# Substitutions in a minibinder against the transcriptional regulator YfaX

Target, YfaX from Gammaproteobacteria (possibly one domain): MRSHEGKSLSLYRSGIGKCLLAWQPAAVQQSIIEELVWEQMTPTTITHPQRLYEELARIRRQGWSYDNGEDYADVRCVAAPVFNANNELTAAISVVGTRLQINEEYRDYLAGKAIACARDISRLLGWKSPFDLQAS

Starting binder, 63 residues: MSLKEKIKKIYKKYLKEVNKINVKILLKSAKSEEEREELKKLIKERIKKYFRMPGQIDEIIVN

Co-folded model of the target and the binder:
């Protein structure tokens, strides 16, 4: 994957990158992870494929992604996925701040807002959540 | 000050001090430019609603 504006997107060190990767089909996810060049940028950087797979599974289960200073030690990021009518990820929205701006309490609050915003957009695109489909 | 009031203060402070909102849009190569621009407009409007600030939007082309 490549940024339209030319800046490299870290798929394993950023909240938005991990969010985008978490909802890719397993084969695409594997193809990407097998070709990653692992680089320890901070003490919290994930640098092993199995740990990244575990992180991506956790992101999918909880519904949002967190960058715990994995690319830049002072940066924190929460991200949430946007889905289209075919239940395919089409975008990801992230809120970025410093470690001092985003502590654990504020992180959970921001994750809730990011999820709500992303779901609002998704439903306007025609997305039906699992709960919407079951309730009908 | 209650925990709820402390959280409201932190929320109000960080809404003003959150550095940026990034958006990455995954576009398939066949998606029309009109559909992409409509998606960007929708995202910007909702970000403003939930965070009261503009988002920086990048497009990523995926096969």
């Amino acid at each position: 994957m490549r940024s339209h504006e030319g800046k490299s997107l870290s798929l394993y060190r950023s909240g938005i990158g991990k969010c985008l990767l978490a909802w890719q089909p397993a084969a695409v996810q594997q193809s990407i992870i097998e070709e990653l060049v692992w680089e320890q940028m901070t003490p919290t950087t994930i640098t092993h494929p199995q740990r990244l797979y575990e992180e991506l599974a956790r992101i999918r289960r909880q519904g949002w992604s967190y960058d715990n200073g994995e690319d830049y030690a002072d940066v924190r990021c929460v991200a949430a996925p946007v889905f289209n009518a075919n239940n395919e990820l089409t975008a990801a929205i992230s809120v970025v701040g410093t470690r001092l701006q985003i502590n654990e309490e504020y992180r959970d609050y921001l994750a809730g807002k990011a999820i709500a915003c992303a779901r609002d957009i998704s439903r306007l695109l025609g997305w039906k959540s699992p709960f919407d489909l079951q309730a009908s | 000050m209650s925990l709820k009031e402390k959280i409201k203060k932190i929320y109000k402070k960080y809404l003003k001090e959150v550095n940026k909102i990034n958006v990455k849009i995954l576009l398939k190569s066949a998606k029309s430019e009109e559909e992409r621009e409509e998606l960007k407009k929708l995202i910007k409007e909702r970000i403003k609603k939930y965070f009261r600030m503009p988002g920086q939007i990048d497009e990523i082309i995926v096969n």

The site centers on a target strand running from T90 to T98. Around it lie helical residues such as S10, I16 and L20, loop residues D71, Y72 and Q101, and a helix carrying K113, C117, D120, I121 and L125. All structures and outcomes here are computed rather than measured, so every effect on binding is a prediction. Each design alters the best design so far, initially the starting binder, and substituted positions always belong to the binder.

## Design 1

The variant with I to V at position 7, Y to L at position 11 and N to T at position 22 is predicted to bind less favorably than the starting binder. Two side chains shrink in the first helix, and one becomes β-branched in the first strand. Neither binder can be placed reliably on the target, so contacts offer no explanation. The starting binder is retained.

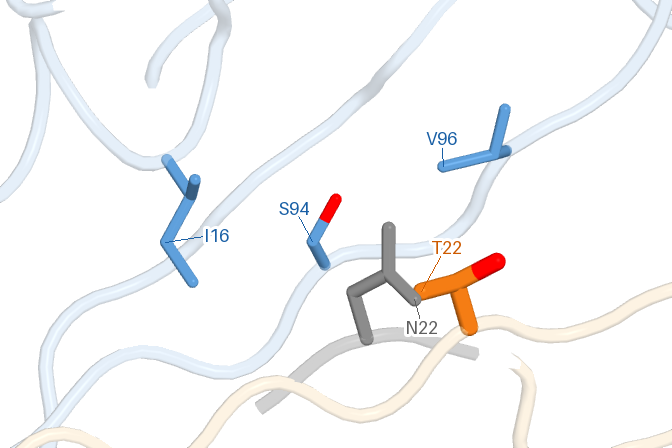
N to T at position 22 near target I16, S94 and V96, with the old side chain gray, the new one orange and target residues blue. In every panel, a dashed line is a polar contact in that particular model; the text goes by what most predictions agree on, which may be fewer bonds.

## Design 2

Judged against the starting binder, N to L at position 19 with K to L at position 24 confers improved predicted binding. A defined pose emerges: in the first strand, L19 rests against target Q101, while L24 contacts target I16 and pairs its backbone with target S94. Added nonpolar surface may help seat the strand, although neither substitution is tested alone. Both are carried forward.

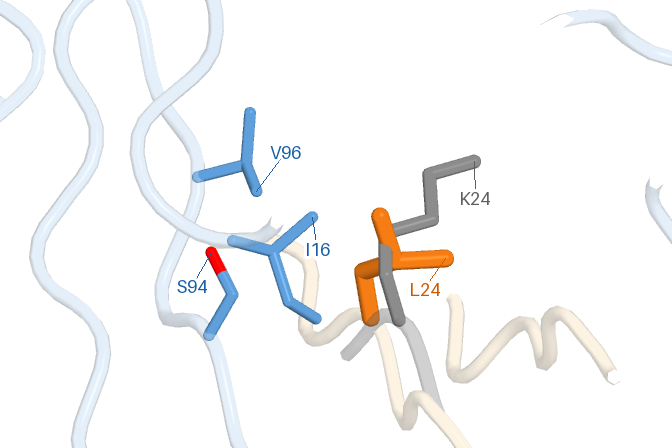
K to L at position 24 near target I16, S94 and V96, with the old binder overlaid on the new pose.

## Design 3

With F to M at position 51, the modeled complex seems far more loosely bound. This loop phenylalanine lies against target V95, L110, K113 and A114, whereas the methionine variant has no dependable pose. A rigid ring probably fills the space between target strand and helix better than a flexible chain. F51 stays.

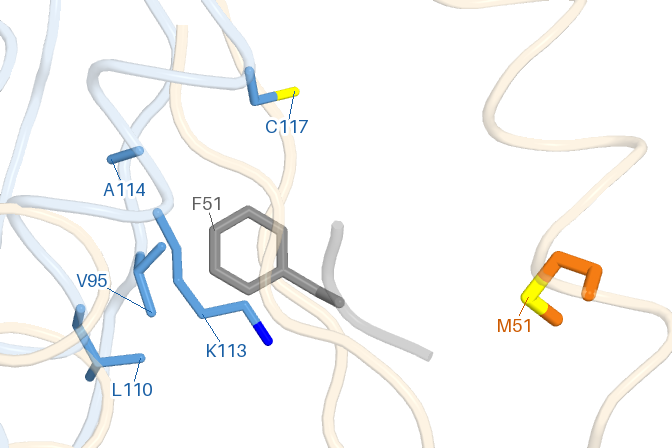
F to M at position 51, overlaid on the earlier pose near target V95, L110, K113 and A114.

## Design 4

For I to L at position 21, the predicted effect on binding is strongly unfavorable. Binder I21 contacts target V95, Q101 and Y106, and with leucine the placement becomes uncertain. Because the two residues are isomers, shape or the strand preference of β-branched isoleucine is the likely cause. I21 stays.

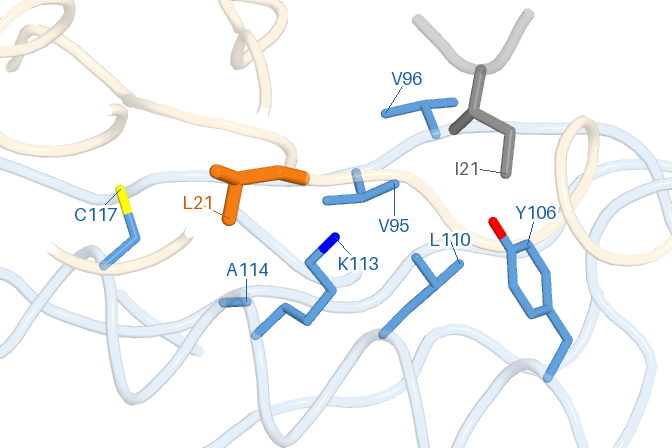
I to L at position 21, overlaid on the earlier pose near target V95, Y106 and L110.

## Design 5

If V is changed to E at position 23, the binder is expected to bind worse. This strand valine only grazes target I93 and S94, yet the variant loses its defined pose. A carboxylate may be costly beside nonpolar target I93. V23 stays.

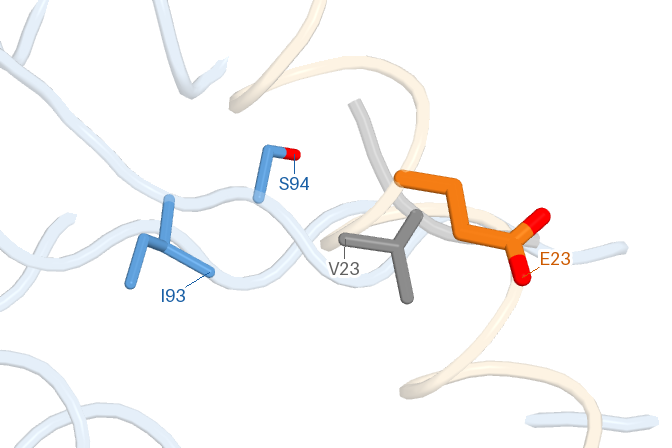
V to E at position 23, overlaid on the earlier pose near target I93 and S94.

## Design 6

In simulations, the variant with G to L at position 55 is predicted to bind far more favorably than the best design so far. Neither residue at this second-strand position contacts the target consistently. Elsewhere, binder L24 replaces L26 against target L20, binder L42 leaves target I121, and binder K49 loses its salt bridge to target D120. These changes do not explain the gain; replacing flexible glycine may stabilize the fold. L55 is carried forward.

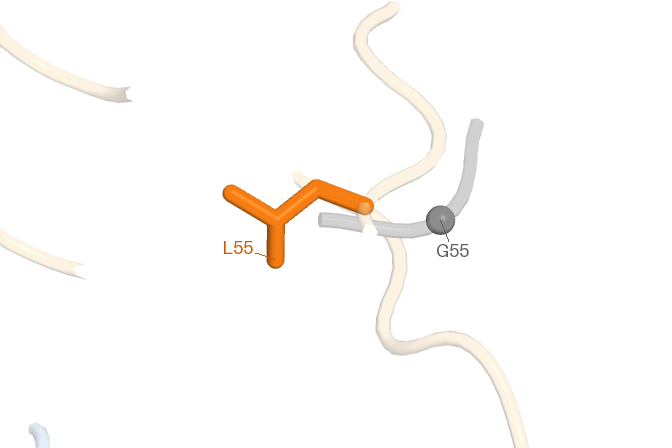
G to L at position 55, with no target residue near enough to draw.

## Design 7

Relative to the best design so far, L to Y at position 26 with I to N at position 47 confers greatly diminished predicted binding. Binder L26, in the first strand, contacts target L89 and T90, and binder I47, in the second helix, covers target I93. The variant cannot be placed reliably, perhaps through crowding at 26 or buried polarity at 47. Neither substitution is kept.

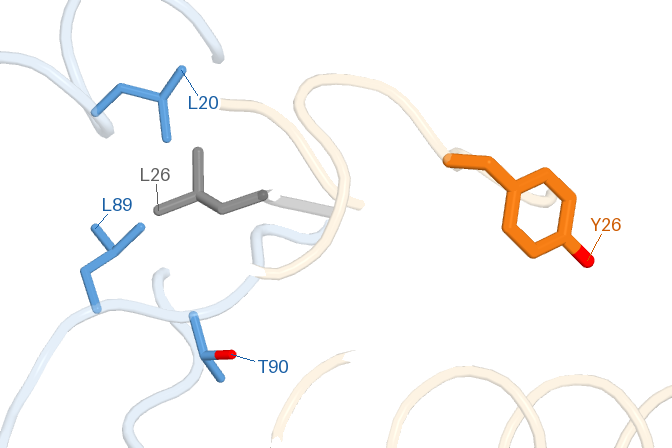
L to Y at position 26, overlaid on the earlier pose near target L20, L89 and T90.

## Design 8

With Y to I at position 14, L to N at position 19 and N to A at position 22, the modeled complex seems more tightly bound. In the first helix, I14 reaches target V96, where tyrosine had no consistent partner. Binder N19 gives up target L110, keeps Q101 and adds backbone pairing with V96. Binder A22 preserves the pairing with target S94.

The pose shifts, bringing binder Y11 against target S10 and S14 and into a hydrogen bond with target D71. Binder L24 and S29 lose target L20 and T90, respectively. The gain cannot be assigned to one substitution, and all three are carried forward.

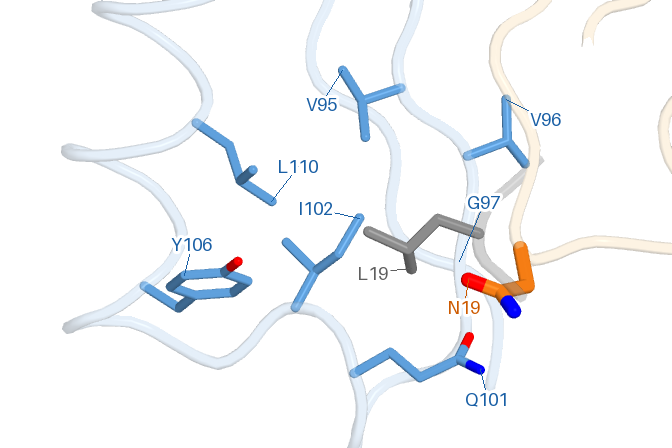
L to N at position 19 near target V96, Q101 and L110.

## Design 9

For L to E at position 24 with Y to E at position 50, the computed verdict is strongly unfavorable. Binder L24 pairs its backbone with target A92, while Y50, in the second helix, lies across target A116 and C117 and hydrogen-bonds to D120. No clear pose remains. Lost nonpolar surface or repulsion from target D120 could be responsible. Both are discarded.

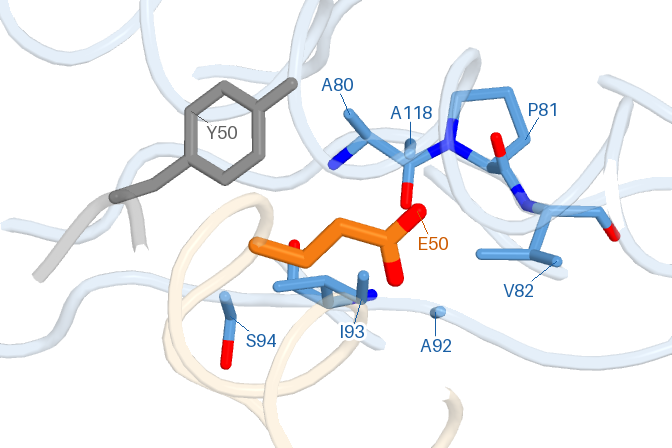
Y to E at position 50, overlaid on the earlier pose, with target A92, I93 and S94 among the residues drawn.

## Design 10

Given K to M at position 8 and L to P at position 39, the binder is expected to bind far worse. Binder K8 only brushes target G6 and S8, whereas binder L39 rests on target L125. The variant's placement is uncertain. Proline may disrupt the second helix, but its effect is not isolated. Neither is kept.

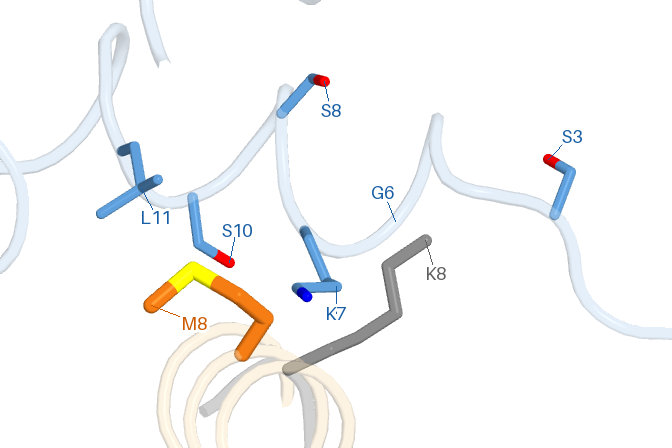
K to M at position 8 near target G6, S8 and S10.

## Design 11

In simulations, the variant with L to Q at position 26 and Y to K at position 50 is predicted to bind far less favorably than the best design so far. It finds no reliable pose. Glutamine plausibly suits target L20 and L89 less well than leucine, and lysine lacks the ring that covers target A116 and C117. Both are discarded.

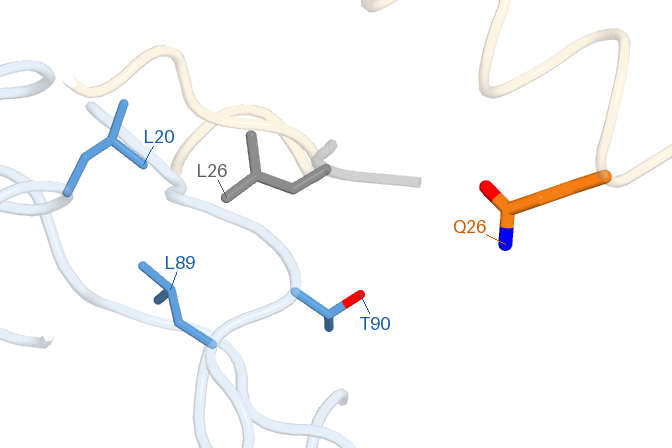
L to Q at position 26, overlaid on the earlier pose near target L20, L89 and T90.

## Design 12

Together, I to L at position 7, I to V at position 43 and F to D at position 51 confer much weaker predicted binding. Beforehand, binder I7 skims target L20, binder I43 meets target I121, and binder F51 sits among target V95, K113 and A114. Afterward the pose is unresolved. Design 3 suggests that losing F51 could suffice. None is kept.

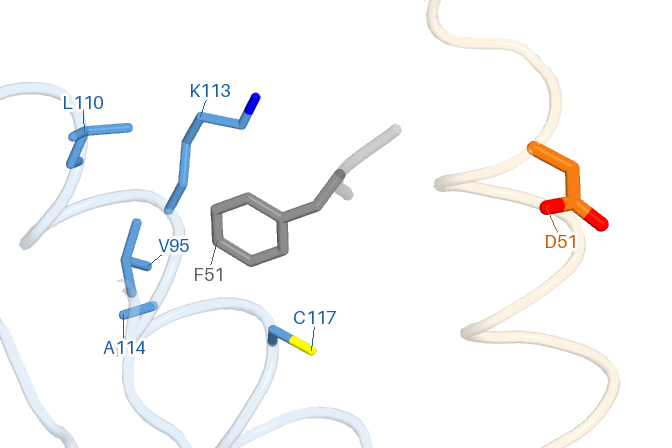
F to D at position 51, overlaid on the earlier pose near target V95, K113 and A114.

## Design 13

With V to L at position 18, K to E at position 20 and I to E at position 21, the modeled complex seems far more loosely bound. The pose shifts: loop position 18 trades target V96 and G97 for a hydrogen bond to Q101, position 20 loses backbone pairing with target V96, and position 21 leaves target V95 for Y106. The new hydrogen bonds apparently fail to compensate for the displaced strand. None is kept.

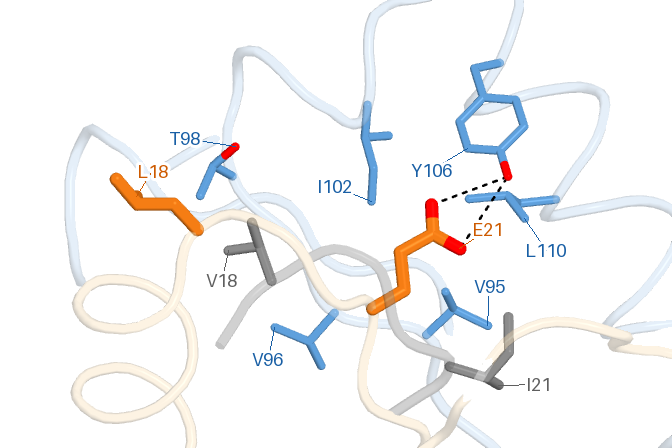
I to E at position 21 and V to L at position 18 near target V95, V96 and Y106, with the old binder overlaid on the new pose.

## Design 14

For A to Q at position 22, the predicted effect is strongly unfavorable. Glutamine keeps the backbone pairing with target S94 and adds contact with V96, but the pose shifts and binder Y11 loses target S10, S14 and its hydrogen bond to D71. The longer side chain may push the binder out of position. A22 stays.

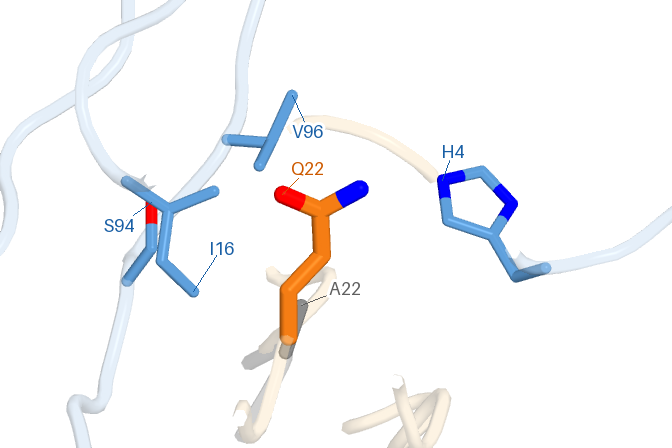
A to Q at position 22 near target I16, S94 and V96.

## Design 15

Given A to V at position 22 and Y to M at position 50, the binder is expected to bind worse. Valine adds contacts with target I16 and V96. Methionine still covers target A116 and C117 but loses D120, while binder I47 and F51 lose target C117 and A114, respectively. Losses along the target helix may outweigh the added packing. Neither is kept.

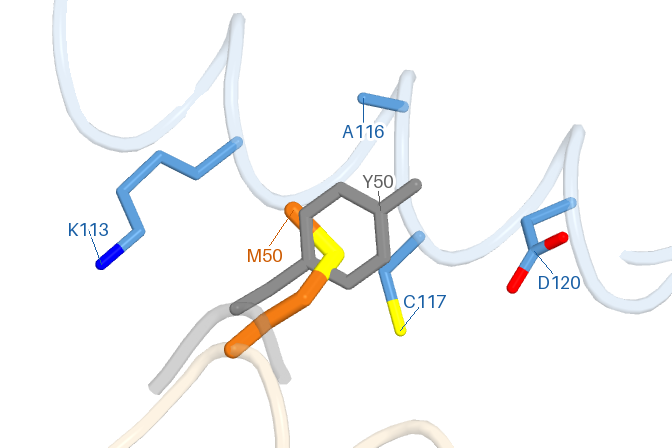
Y to M at position 50 near target K113, A116, C117 and D120.

## Design 16

In simulations, the variant with N to D at position 19, K to I at position 20 and K to E at position 49 is predicted to bind far less favorably. Binder N19 and K20 pair with the backbone of target V96, and binder K49 has no persistent partner. The variant lacks a trustworthy pose, so strand disturbance cannot be distinguished from the effect of a more negative charge. All are discarded.

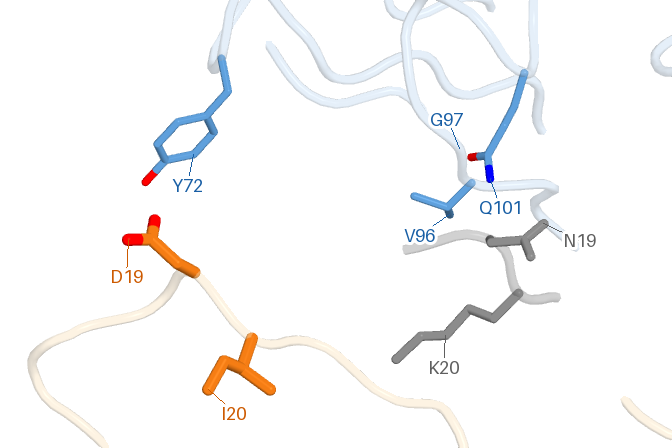
K to I at position 20 and N to D at position 19, overlaid on the earlier pose near target Y72, V96 and Q101.

## Design 17

Judged against the best design so far, Y to L at position 50 confers greatly diminished predicted binding. Leucine retains target A116 and C117 and the backbone hydrogen bond to K113, but loses D120. The pose shifts, separating binder V18 from target V96 and breaking binder Y11's hydrogen bond to target D71. Nonpolar contact alone appears insufficient here. Y50 stays.

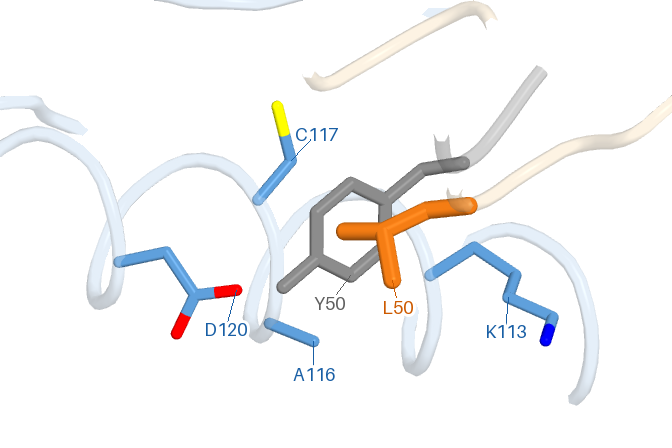
Y to L at position 50 near target K113, A116, C117 and D120.

## Design 18

With K to M at position 8 and Y to R at position 50, the modeled complex seems much more loosely bound. Position 8 remains peripheral, now grazing target Y72. Arginine replaces tyrosine's hydrogen bond to target D120 with a salt bridge, but the pose shifts and binder Y11 loses target S10 and D71. A charge pair may not replace the ring's fit, although methionine could contribute. Neither is kept.

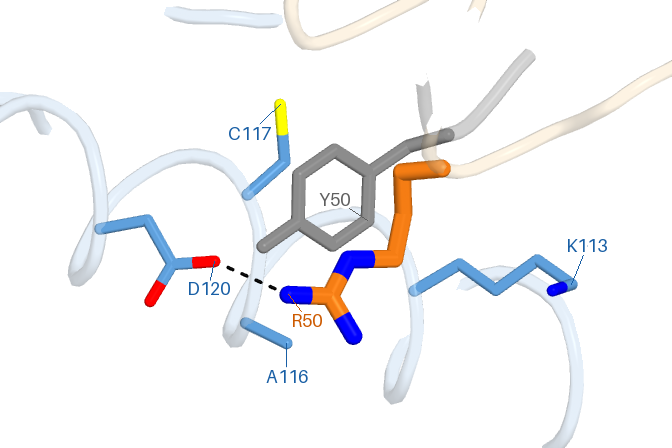
Y to R at position 50 near target K113, A116, C117 and D120.

## Design 19

For A to N at position 22 with K to S at position 28, the computed verdict is strongly unfavorable. Position 22 switches its backbone pairing from target S94 to V96, suggesting a slipped strand register. Loop position 28 loses its salt bridge to target E88 and only brushes T90. Either change could drive the shift, and both are discarded.

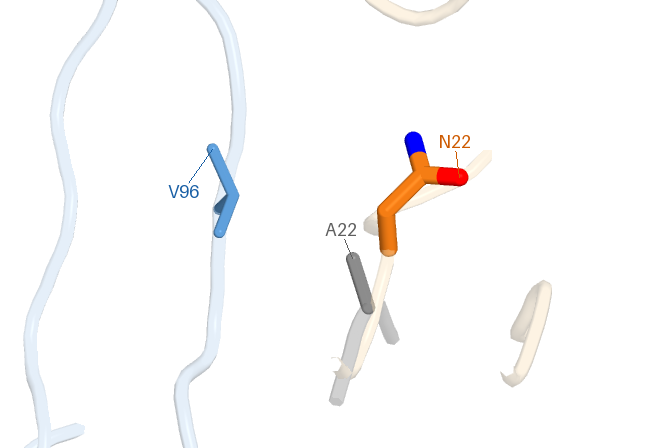
A to N at position 22 near target V96, with the old binder overlaid on the new pose.

## Final design and interface preferences

Design 8 is the best overall and is predicted to bind far better than the starting binder. It differs by I14, A22, L24 and L55, position 19 having returned to asparagine.

Final binder: MSLKEKIKKIYKKILKEVNKIAVLILLKSAKSEEEREELKKLIKERIKKYFRMPLQIDEIIVN

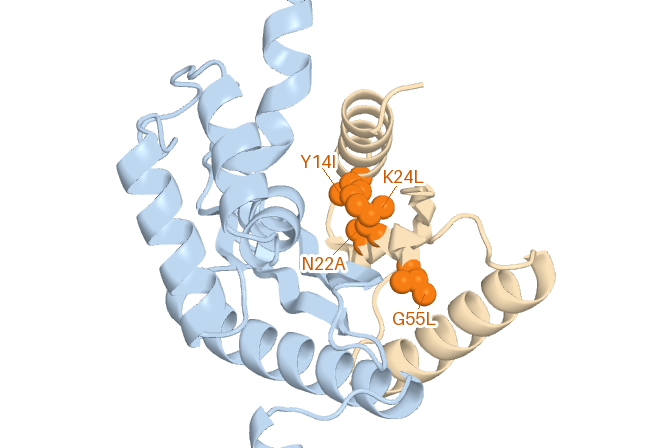
The final complex, with the target pale blue, the binder pale orange and side chains that differ from the start as orange spheres.

The predictions favor a binder strand, positions 19 to 26, whose backbone pairs with target V96, S94, A92 and T90. Along it they prefer isoleucine at 21, small alanine at 22 and nonpolar residues at 23, 24 and 26. Nearby, binder K28 pairs with target E88, while binder Y11 and I14 meet target D71 and V96, respectively.

Against the target's helix and strand, the preferred binder presents aliphatic residues at 39, 42, 43 and 47, with binder R46 forming a salt bridge to target D120. Single substitutions support two aromatics: tyrosine at 50, combining packing with a hydrogen bond to target D120, and phenylalanine at 51. Away from the interface, leucine is favored over glycine at 55.

The predictions disfavor acidic residues in the pairing strand, larger side chains at 22, replacement of either aromatic and possibly proline in the second helix, although several of these inferences rest on combined substitutions. They also caution against adding a local contact at the cost of the strand pairing or the neighboring helix contacts.